# Fitting a nanobody to the RutC family protein BUsg_359

Let's begin with the surface our binder covers: two helical stretches and the loops nearby, where charged, polar and hydrophobic side chains lie close together. It belongs to the RutC family protein BUsg_359, from Buchnera aphidicola subsp. Schizaphis graminum.

Here is the target: MNVIVNTENAPKPIGPYSQAIKNENFLIISGQIPIDVKSGKIPNNISEQTYIVLKNIKSIIIASKYTIQDIIKITVFTTNLEKIHIINEIYEKFFIDNKSSFPTRSCIEVQKLPKNVKIEMEAMAFKK

And here is our starting binder, a nanobody of 121 residues: QVQLQESGGGLVQPGGSLRLSCAASGGTSDFVYESWVRQAPGEGREWVSSILRPGNLIFYADSVKGRFTIARDNVKNTLYLLMDSLKSDDTAVYYCAKEGAGEETDDEDHWGQGTQVTVSS

The predicted pose of the binder on its target:
């Protein structure tokens, strides 16, 4: 049924949620914030934050026995949508480097995110 | 307070090479994302190449991959773009842009004034 995914290669939950849940063919990944697992720190610029968020998602994908190609939806939350061009450059390279087409995506500007980060992403993956 | 100065542009024949430089002065020089962006007359800006500090990740646009090389000299705090096999389509003003690692704000993009590259056919 529902399988809780918990890897040390991604940040531990900072609240009452699971890193991800697998059920049958679906994997749903909780919103990742740009905590660097090795240092425990959050960089203050949006470029480095975008990179780390995607890295954290990848760690959970791998721990779940999924691939980046299995991602079907990303939702991007940012406090500064005017930086979308920088977010897109890093995002695009991430999927290209992982031999993946782009999943569906929503991108939304919000007032505030946990730990006052500038970007957060959640993901949904599917495989038969 | 940070000031970026591009240089190395000029007129070159198709197939030629140029090396662009972007020197940083004033203020902090702790940059985490450094880019070259170009703009041809009457066109929007086109991203060309970037270096991201974590992992020393290097990115290239498809239009320049294999022909352009981005590099950084940490001692001189200078960003370079080595452009080989230049085509007329590469004619543009080339800008250097850098995002600092400073606390408090991620909105401080620093831009230079640009340097003109003209590839005459």
């Amino acid at each position: 049924m529902n399988v809780i995914v918990n890897t040390e290669n991604a940040p531990k939950p900072i609240g009452p949620y699971s890193q991800a849940i697998k059920n049958e063919n679906f994997l749903i990944i909780s919103g990742q914030i740009p905590i660097d697992v090795k240092s425990g720190k959050i960089p203050n610029n949006i470029s480095e934050q975008t990179y780390i968020v995607l890295k954290n998602i990848k760690s959970i994908i791998i721990a779940s026995k999924y691939t980046i190609q299995d991602i079907i939806k990303i939702t991007v939350f940012t406090t500064n949508l005017e930086k979308i061009h920088i977010i897109n450059e890093i995002y695009e390279k991430f999927f290209i480097d992982n031999k993946s087409s782009f999943p569906t995506r929503s991108c939304i500007e919000v007032q505030k995110l946990p730990k006052n980060v500038k970007i957060e992403m959640e993901a949904m993956a599917f495989k038969k | 307070q940070v000031q970026l100065q591009e240089s190395g542009g000029g007129l070159v024949q198709p197939g030629g090479s140029l090396r662009l430089s972007c020197a940083a002065s004033g203020g902090t020089s702790d940059f985490v994302y450094e880019s070259w962006v170009r703009q041809a007359p009457g066109e929007g800006r086109e991203w060309v190449s970037s270096i991201l500090r974590p992992g020393n990740l290097i990115f290239y646009a498809d239009s320049v991959k294999g022909r352009f090389t981005i590099a950084r000299d940490n001692v001189k705090n200078t960003l370079y773009l080595l452009m080989d096999s230049l085509k007329s389509d590469d004619t543009a003003v080339y800008y250097c842009a850098k995002e600092g690692a400073g606390e408090e704000t991620d909105d401080e993009d620093h831009w230079g004034q640009g340097t003109q590259v003209t590839v005459s056919s």

Numbering runs sequentially along each chain, without an antibody scheme. Every structure and outcome I describe is computed from a predicted interface, and none is measured. Each change is made to the best binder so far, which I call the working design.

## 1. F31Y/P54I/D109Y

With F31Y/P54I/D109Y, one change in each CDR loop, the predicted affinity rises sharply. The starting nanobody cannot be placed reliably on the target, but this one can. In CDR2, I54 rests against the target's E48, Y51 and I52, and in CDR3, Y109 meets the target's I86. Y31, in CDR1, finds no lasting partner.

Covering nonpolar surface on both helical stretches plausibly helps, although we cannot credit any single change. This becomes the working design.

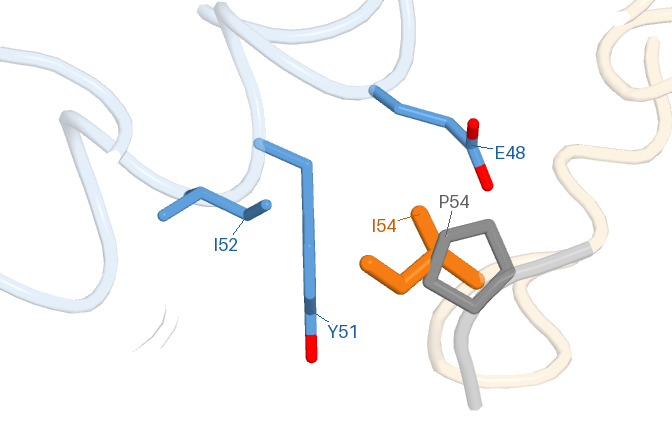
P54I beside target E48, Y51 and I52, with the old side chain in gray, the new one in orange and target residues in blue. The close-ups each come from a single predicted structure, whose polar contacts are dashed; the description keeps to bonds found in a majority of the models.

## 2. V32G

Variant V32G, in CDR1, is predicted to preserve affinity. Valine lies against the target's N45 and E48, whereas glycine hydrogen-bonds to E48 through its backbone. The binder's Y31 now reaches E48 too, while its Y33, W47 and L52 each give up some packing. Gains and losses seem to cancel, and we keep valine.

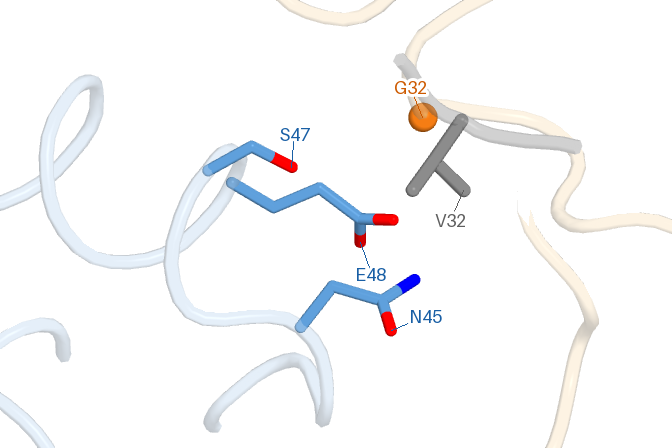
V32G with target N45, S47 and E48.

## 3. S50K/I54R/E103N

The computed effect of S50K/I54R/E103N on binding is neutral. In CDR2, K50 turns a glancing contact with target E89 into a salt bridge. R54 keeps the isoleucine's packing partners and adds salt bridges to target D36 and E48. In CDR3, N103 hydrogen-bonds to target N44, which the glutamate only brushes.

Why no gain? The binder's Y33 loses target I86 and I90, and its W47 loses target E89. Exposed charges also pay a price for shedding water, which may offset the new pairings. The working design stands.

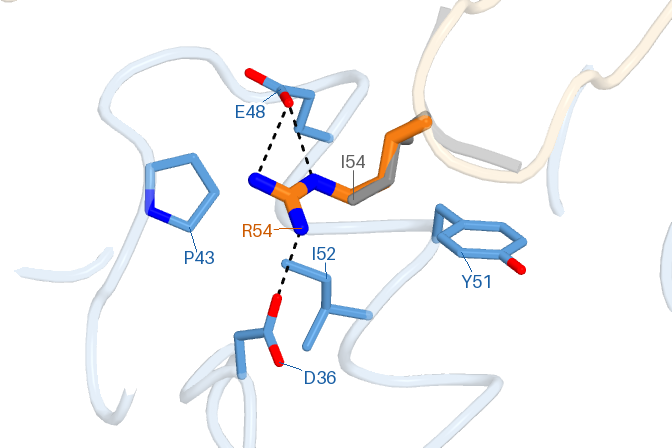
I54R among target D36, P43, E48, Y51 and I52.

## 4. G102S

With G102S, in CDR3, the modelled affinity stays about where it was. Glycine and serine both just graze target N44. Nearby, binder E103 engages N44 and binder D106 meets target K118. In exchange, the binder loses the salt bridge from its R53 to target E48, the hydrogen bond from its E99 to the backbone of target S47, and the packing of its Y109 on target I86. It looks like an even trade, and glycine stays.

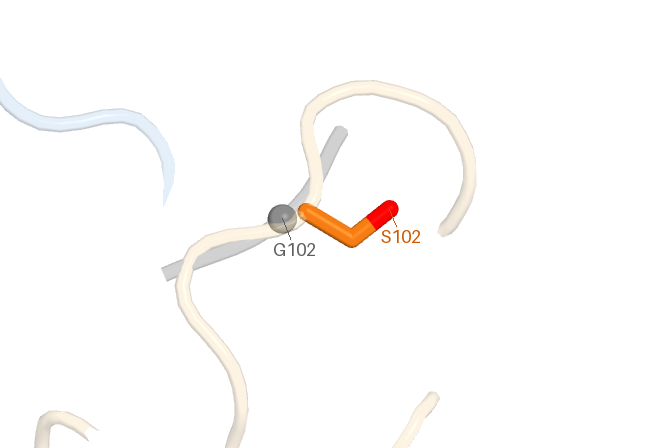
G102S, with no target residue near enough to draw.

## 5. E103D

Variant E103D, also in CDR3, is predicted to enhance affinity. The side chain keeps its charge and shortens by one carbon. Before and after, it only skims target N44, so the contacts do not explain the gain. We carry D103 forward.

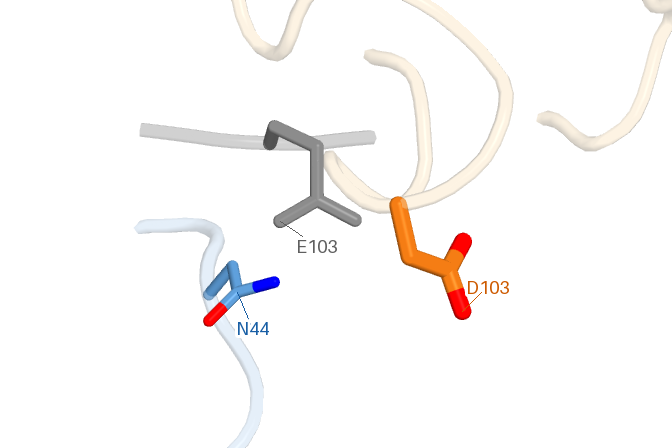
E103D near target N44, with the old binder laid onto the new pose.

## 6. Y33I

The predicted effect of Y33I, in CDR1, on binding is strongly negative. The tyrosine lies against target S47, I86 and I90 and hydrogen-bonds to E89, linking both helical stretches. With isoleucine, the binder has no dependable placement. Isoleucine is hydrophobic too, so I infer that the ring's reach, its hydroxyl or both matter here. We keep tyrosine.

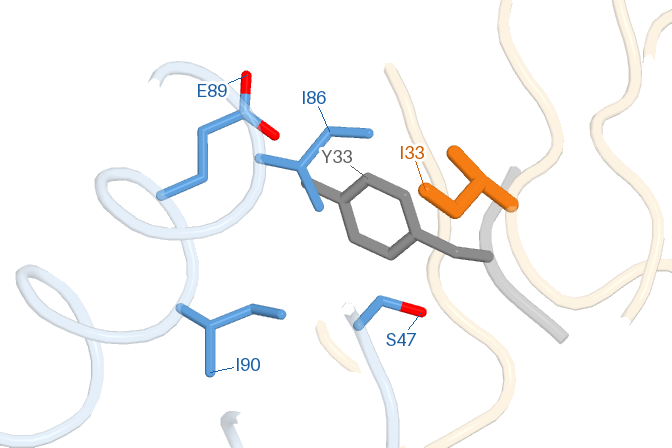
Y33I with target S47, I86, E89 and I90.

## 7. L52S

With L52S, in CDR2, the expected affinity falls steeply. Leucine sits among target S47, Y51 and I90, and with serine no convincing complex emerges. A small polar side chain probably cannot fill this largely nonpolar space. Leucine stays.

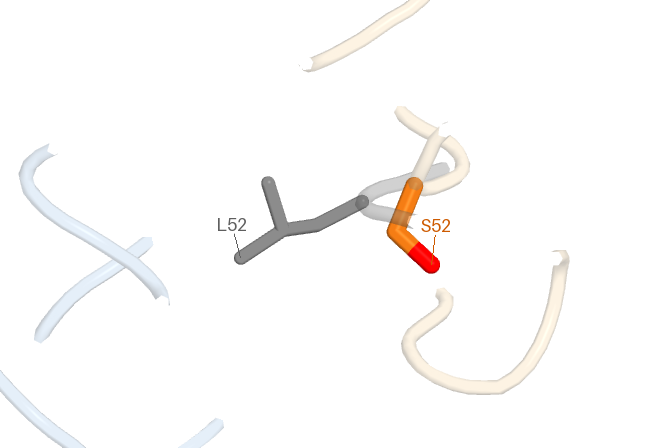
L52S, with the old binder laid onto the new pose and no target residue close enough to show.

## 8. E99Y/G100H/A101N

Variant E99Y/G100H/A101N, in CDR3, is predicted to lower affinity greatly. In the working design, E99 leans on target N45, hydrogen-bonds to the backbone and side chain of target S47, and pairs with target K83. Binder G100 and A101 hardly reach the target.

With all three enlarged, the binding position becomes uncertain. Lost polar bonds could be responsible, but so could crowding in the loop. We keep none of these changes.

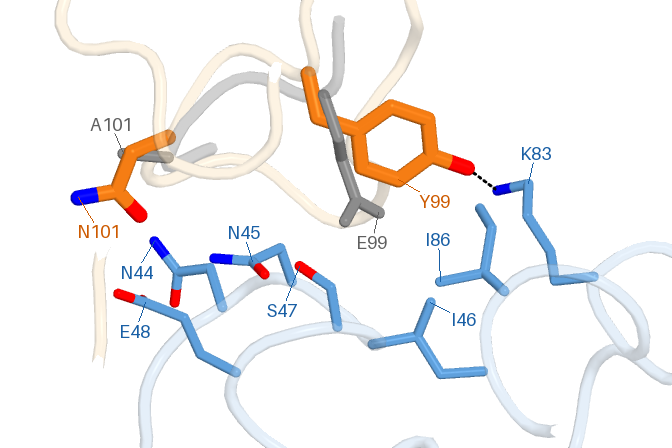
E99Y and A101N with target N44 through E48, K83 and I86.

## 9. Y33K/I58D/D103Y

The modelled effect of Y33K/I58D/D103Y on binding is severely negative. Beforehand, binder Y33 spans the helices, I58 in CDR2 makes a backbone hydrogen bond to target K93, and binder D103 grazes target N44. Afterwards, the nanobody cannot be placed with confidence. Given Y33I, I suspect the missing tyrosine, though this design does not isolate it. The working design is unchanged.

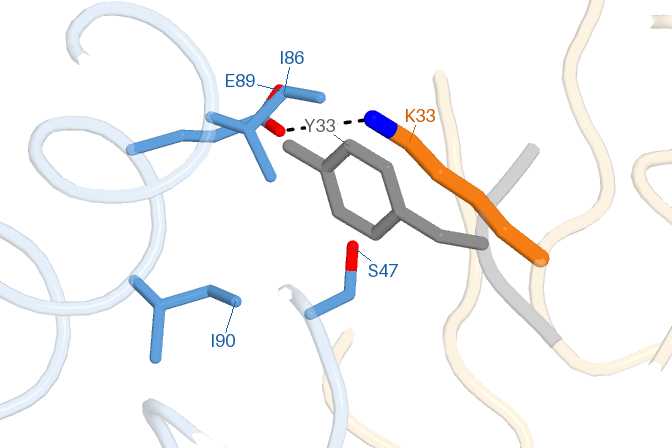
Y33K with target S47, I86, E89 and I90.

## 10. V32P

With V32P, in CDR1, the predicted affinity rises. Proline touches target N45 and E48 just as valine does, so the contact differences lie elsewhere. Binder I54 gains a backbone hydrogen bond to target E48, and binder G102 gains one to target K118. The target's K83 switches its salt bridge from binder E99 to D107.

Proline restricts the backbone and may hold CDR1 in a useful shape, although flexible glycine does no apparent harm here. P32 joins the working design.

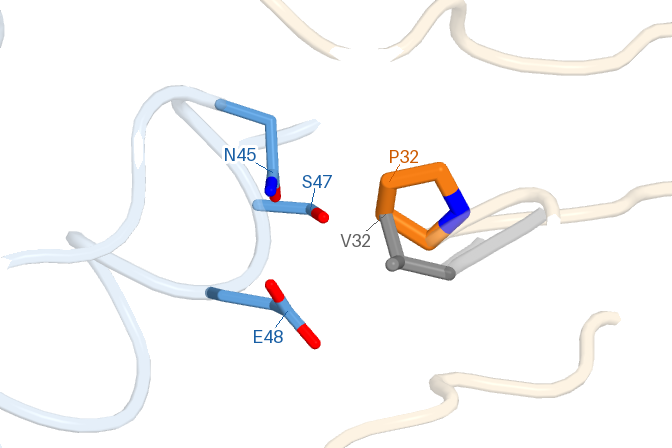
V32P with target N45, S47 and E48.

## 11. P32G/Y33L/G102D

Variant P32G/Y33L/G102D is computed to be affinity-lowering. In CDR1, G32 only skims the surface that proline rests on, and L33 replaces the tyrosine's contacts with a backbone hydrogen bond to target S47. In CDR3, D102 loses the bond to target K118.

Binder D30 now bonds to target N44 and N45, but it also approaches the like charge of E48. Binder W47, L52 and R53 lose contacts as well. We cannot divide the blame among the changes, and we leave them all behind.

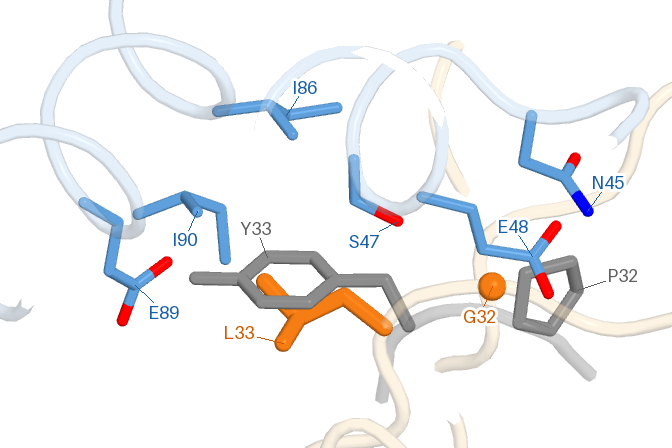
Y33L and P32G with target N45, S47, E48, I86, E89 and I90.

## 12. E99G

The expected effect of E99G, in CDR3, on binding is strongly negative. The glutamate lies against target N45 and hydrogen-bonds to the backbone of target I46 and S47, as well as the S47 side chain. Glycine holds no steady contact, and binder Y33 also comes away from target S47, I86 and I90. New bonds from binder G100, G102 and D103 to target N44 or N45 do not compensate.

A carboxylate suits the free backbone NH groups at the start of a helix, so E99 probably acts as an anchor. We retain it.

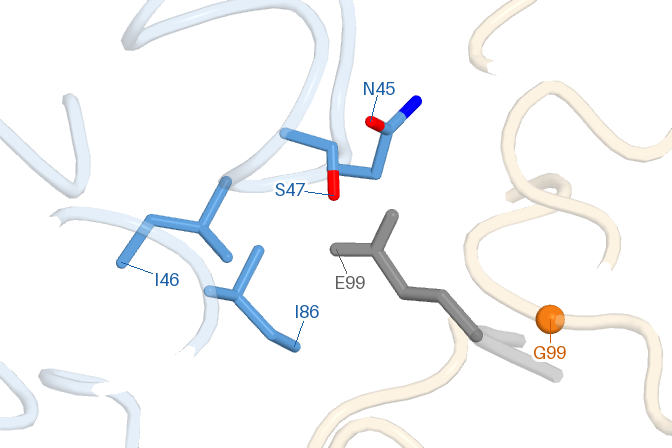
E99G with target N45, I46, S47 and I86.

## 13. F59E/E99S/D107A

With F59E/E99S/D107A, the computed affinity drops sharply. In CDR2, we remove a ring that lies on target I90 and K93. In CDR3, we remove both the apparent anchor and the aspartate that pairs with target K83 and K118. No reliable complex remains. Losing E99 might be enough, judging by E99G, but the separate costs are unknown. The working design stands.

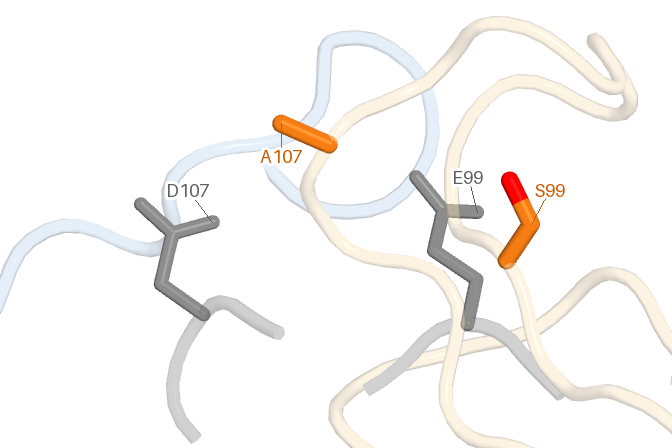
E99S and D107A, with the old binder laid onto the new pose and no target residue near enough to draw.

## 14. Y33L

Variant Y33L, in CDR1, is predicted to lower affinity greatly. Without the tyrosine against target S47, I86, E89 and I90, the binder's position is unresolved. Leucine, like isoleucine, seems a poor substitute for a ring with a hydroxyl. The loss is milder when P32G and G102D accompany it, for reasons the contacts leave unclear. Tyrosine stays.

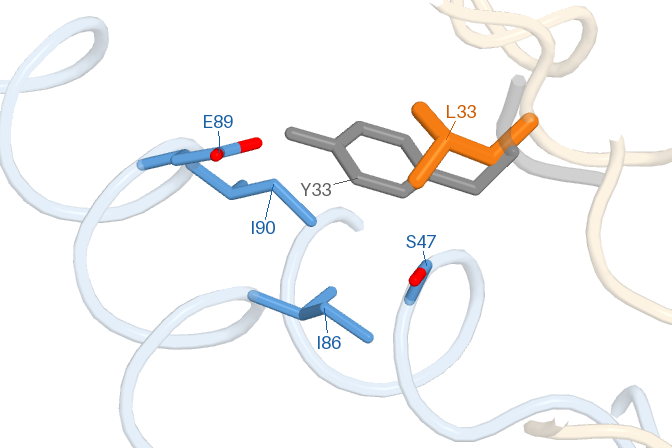
Y33L with target S47, I86, E89 and I90.

## What this target wants

The best design overall carries F31Y/V32P/P54I/E103D/D109Y: QVQLQESGGGLVQPGGSLRLSCAASGGTSDYPYESWVRQAPGEGREWVSSILRIGNLIFYADSVKGRFTIARDNVKNTLYLLMDSLKSDDTAVYYCAKEGAGDETDDEYHWGQGTQVTVSS

Its predicted binding is far better than that of the starting nanobody, though confidence in the interface is only moderate.

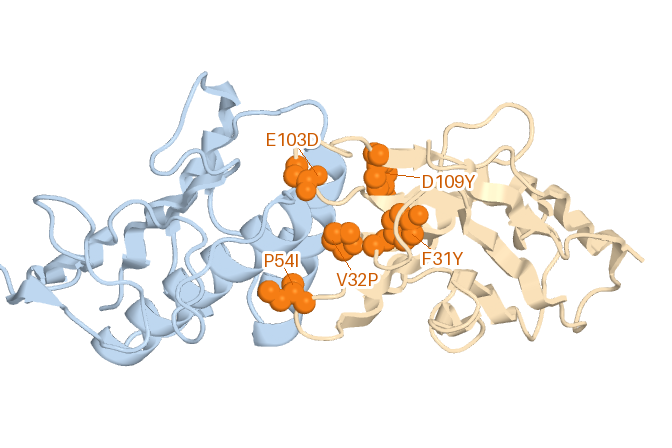
The whole final complex, with the target in pale blue, the binder in pale orange and side chains that differ from the start as orange spheres.

So what should you take away? The predictions most clearly favor three binder residues, each tested on its own. They want tyrosine at 33 to span the helices and bond to target E89, leucine at 52 to pack against target Y51 and I90, and glutamate at 99 to grip the helix start at target I46 and S47.

Around that core, they favor proline at 32 and, for no evident reason, aspartate at 103. Binder I54, F59 and Y109 supply nonpolar packing, while binder R53 and D107 meet opposite charges, though none of these is tested alone.

The predictions argue against aliphatic replacements at 33, a small polar residue at 52, and giving up the carboxylate at 99. They also show no reward for extra salt bridges that arrive with a loss of central packing.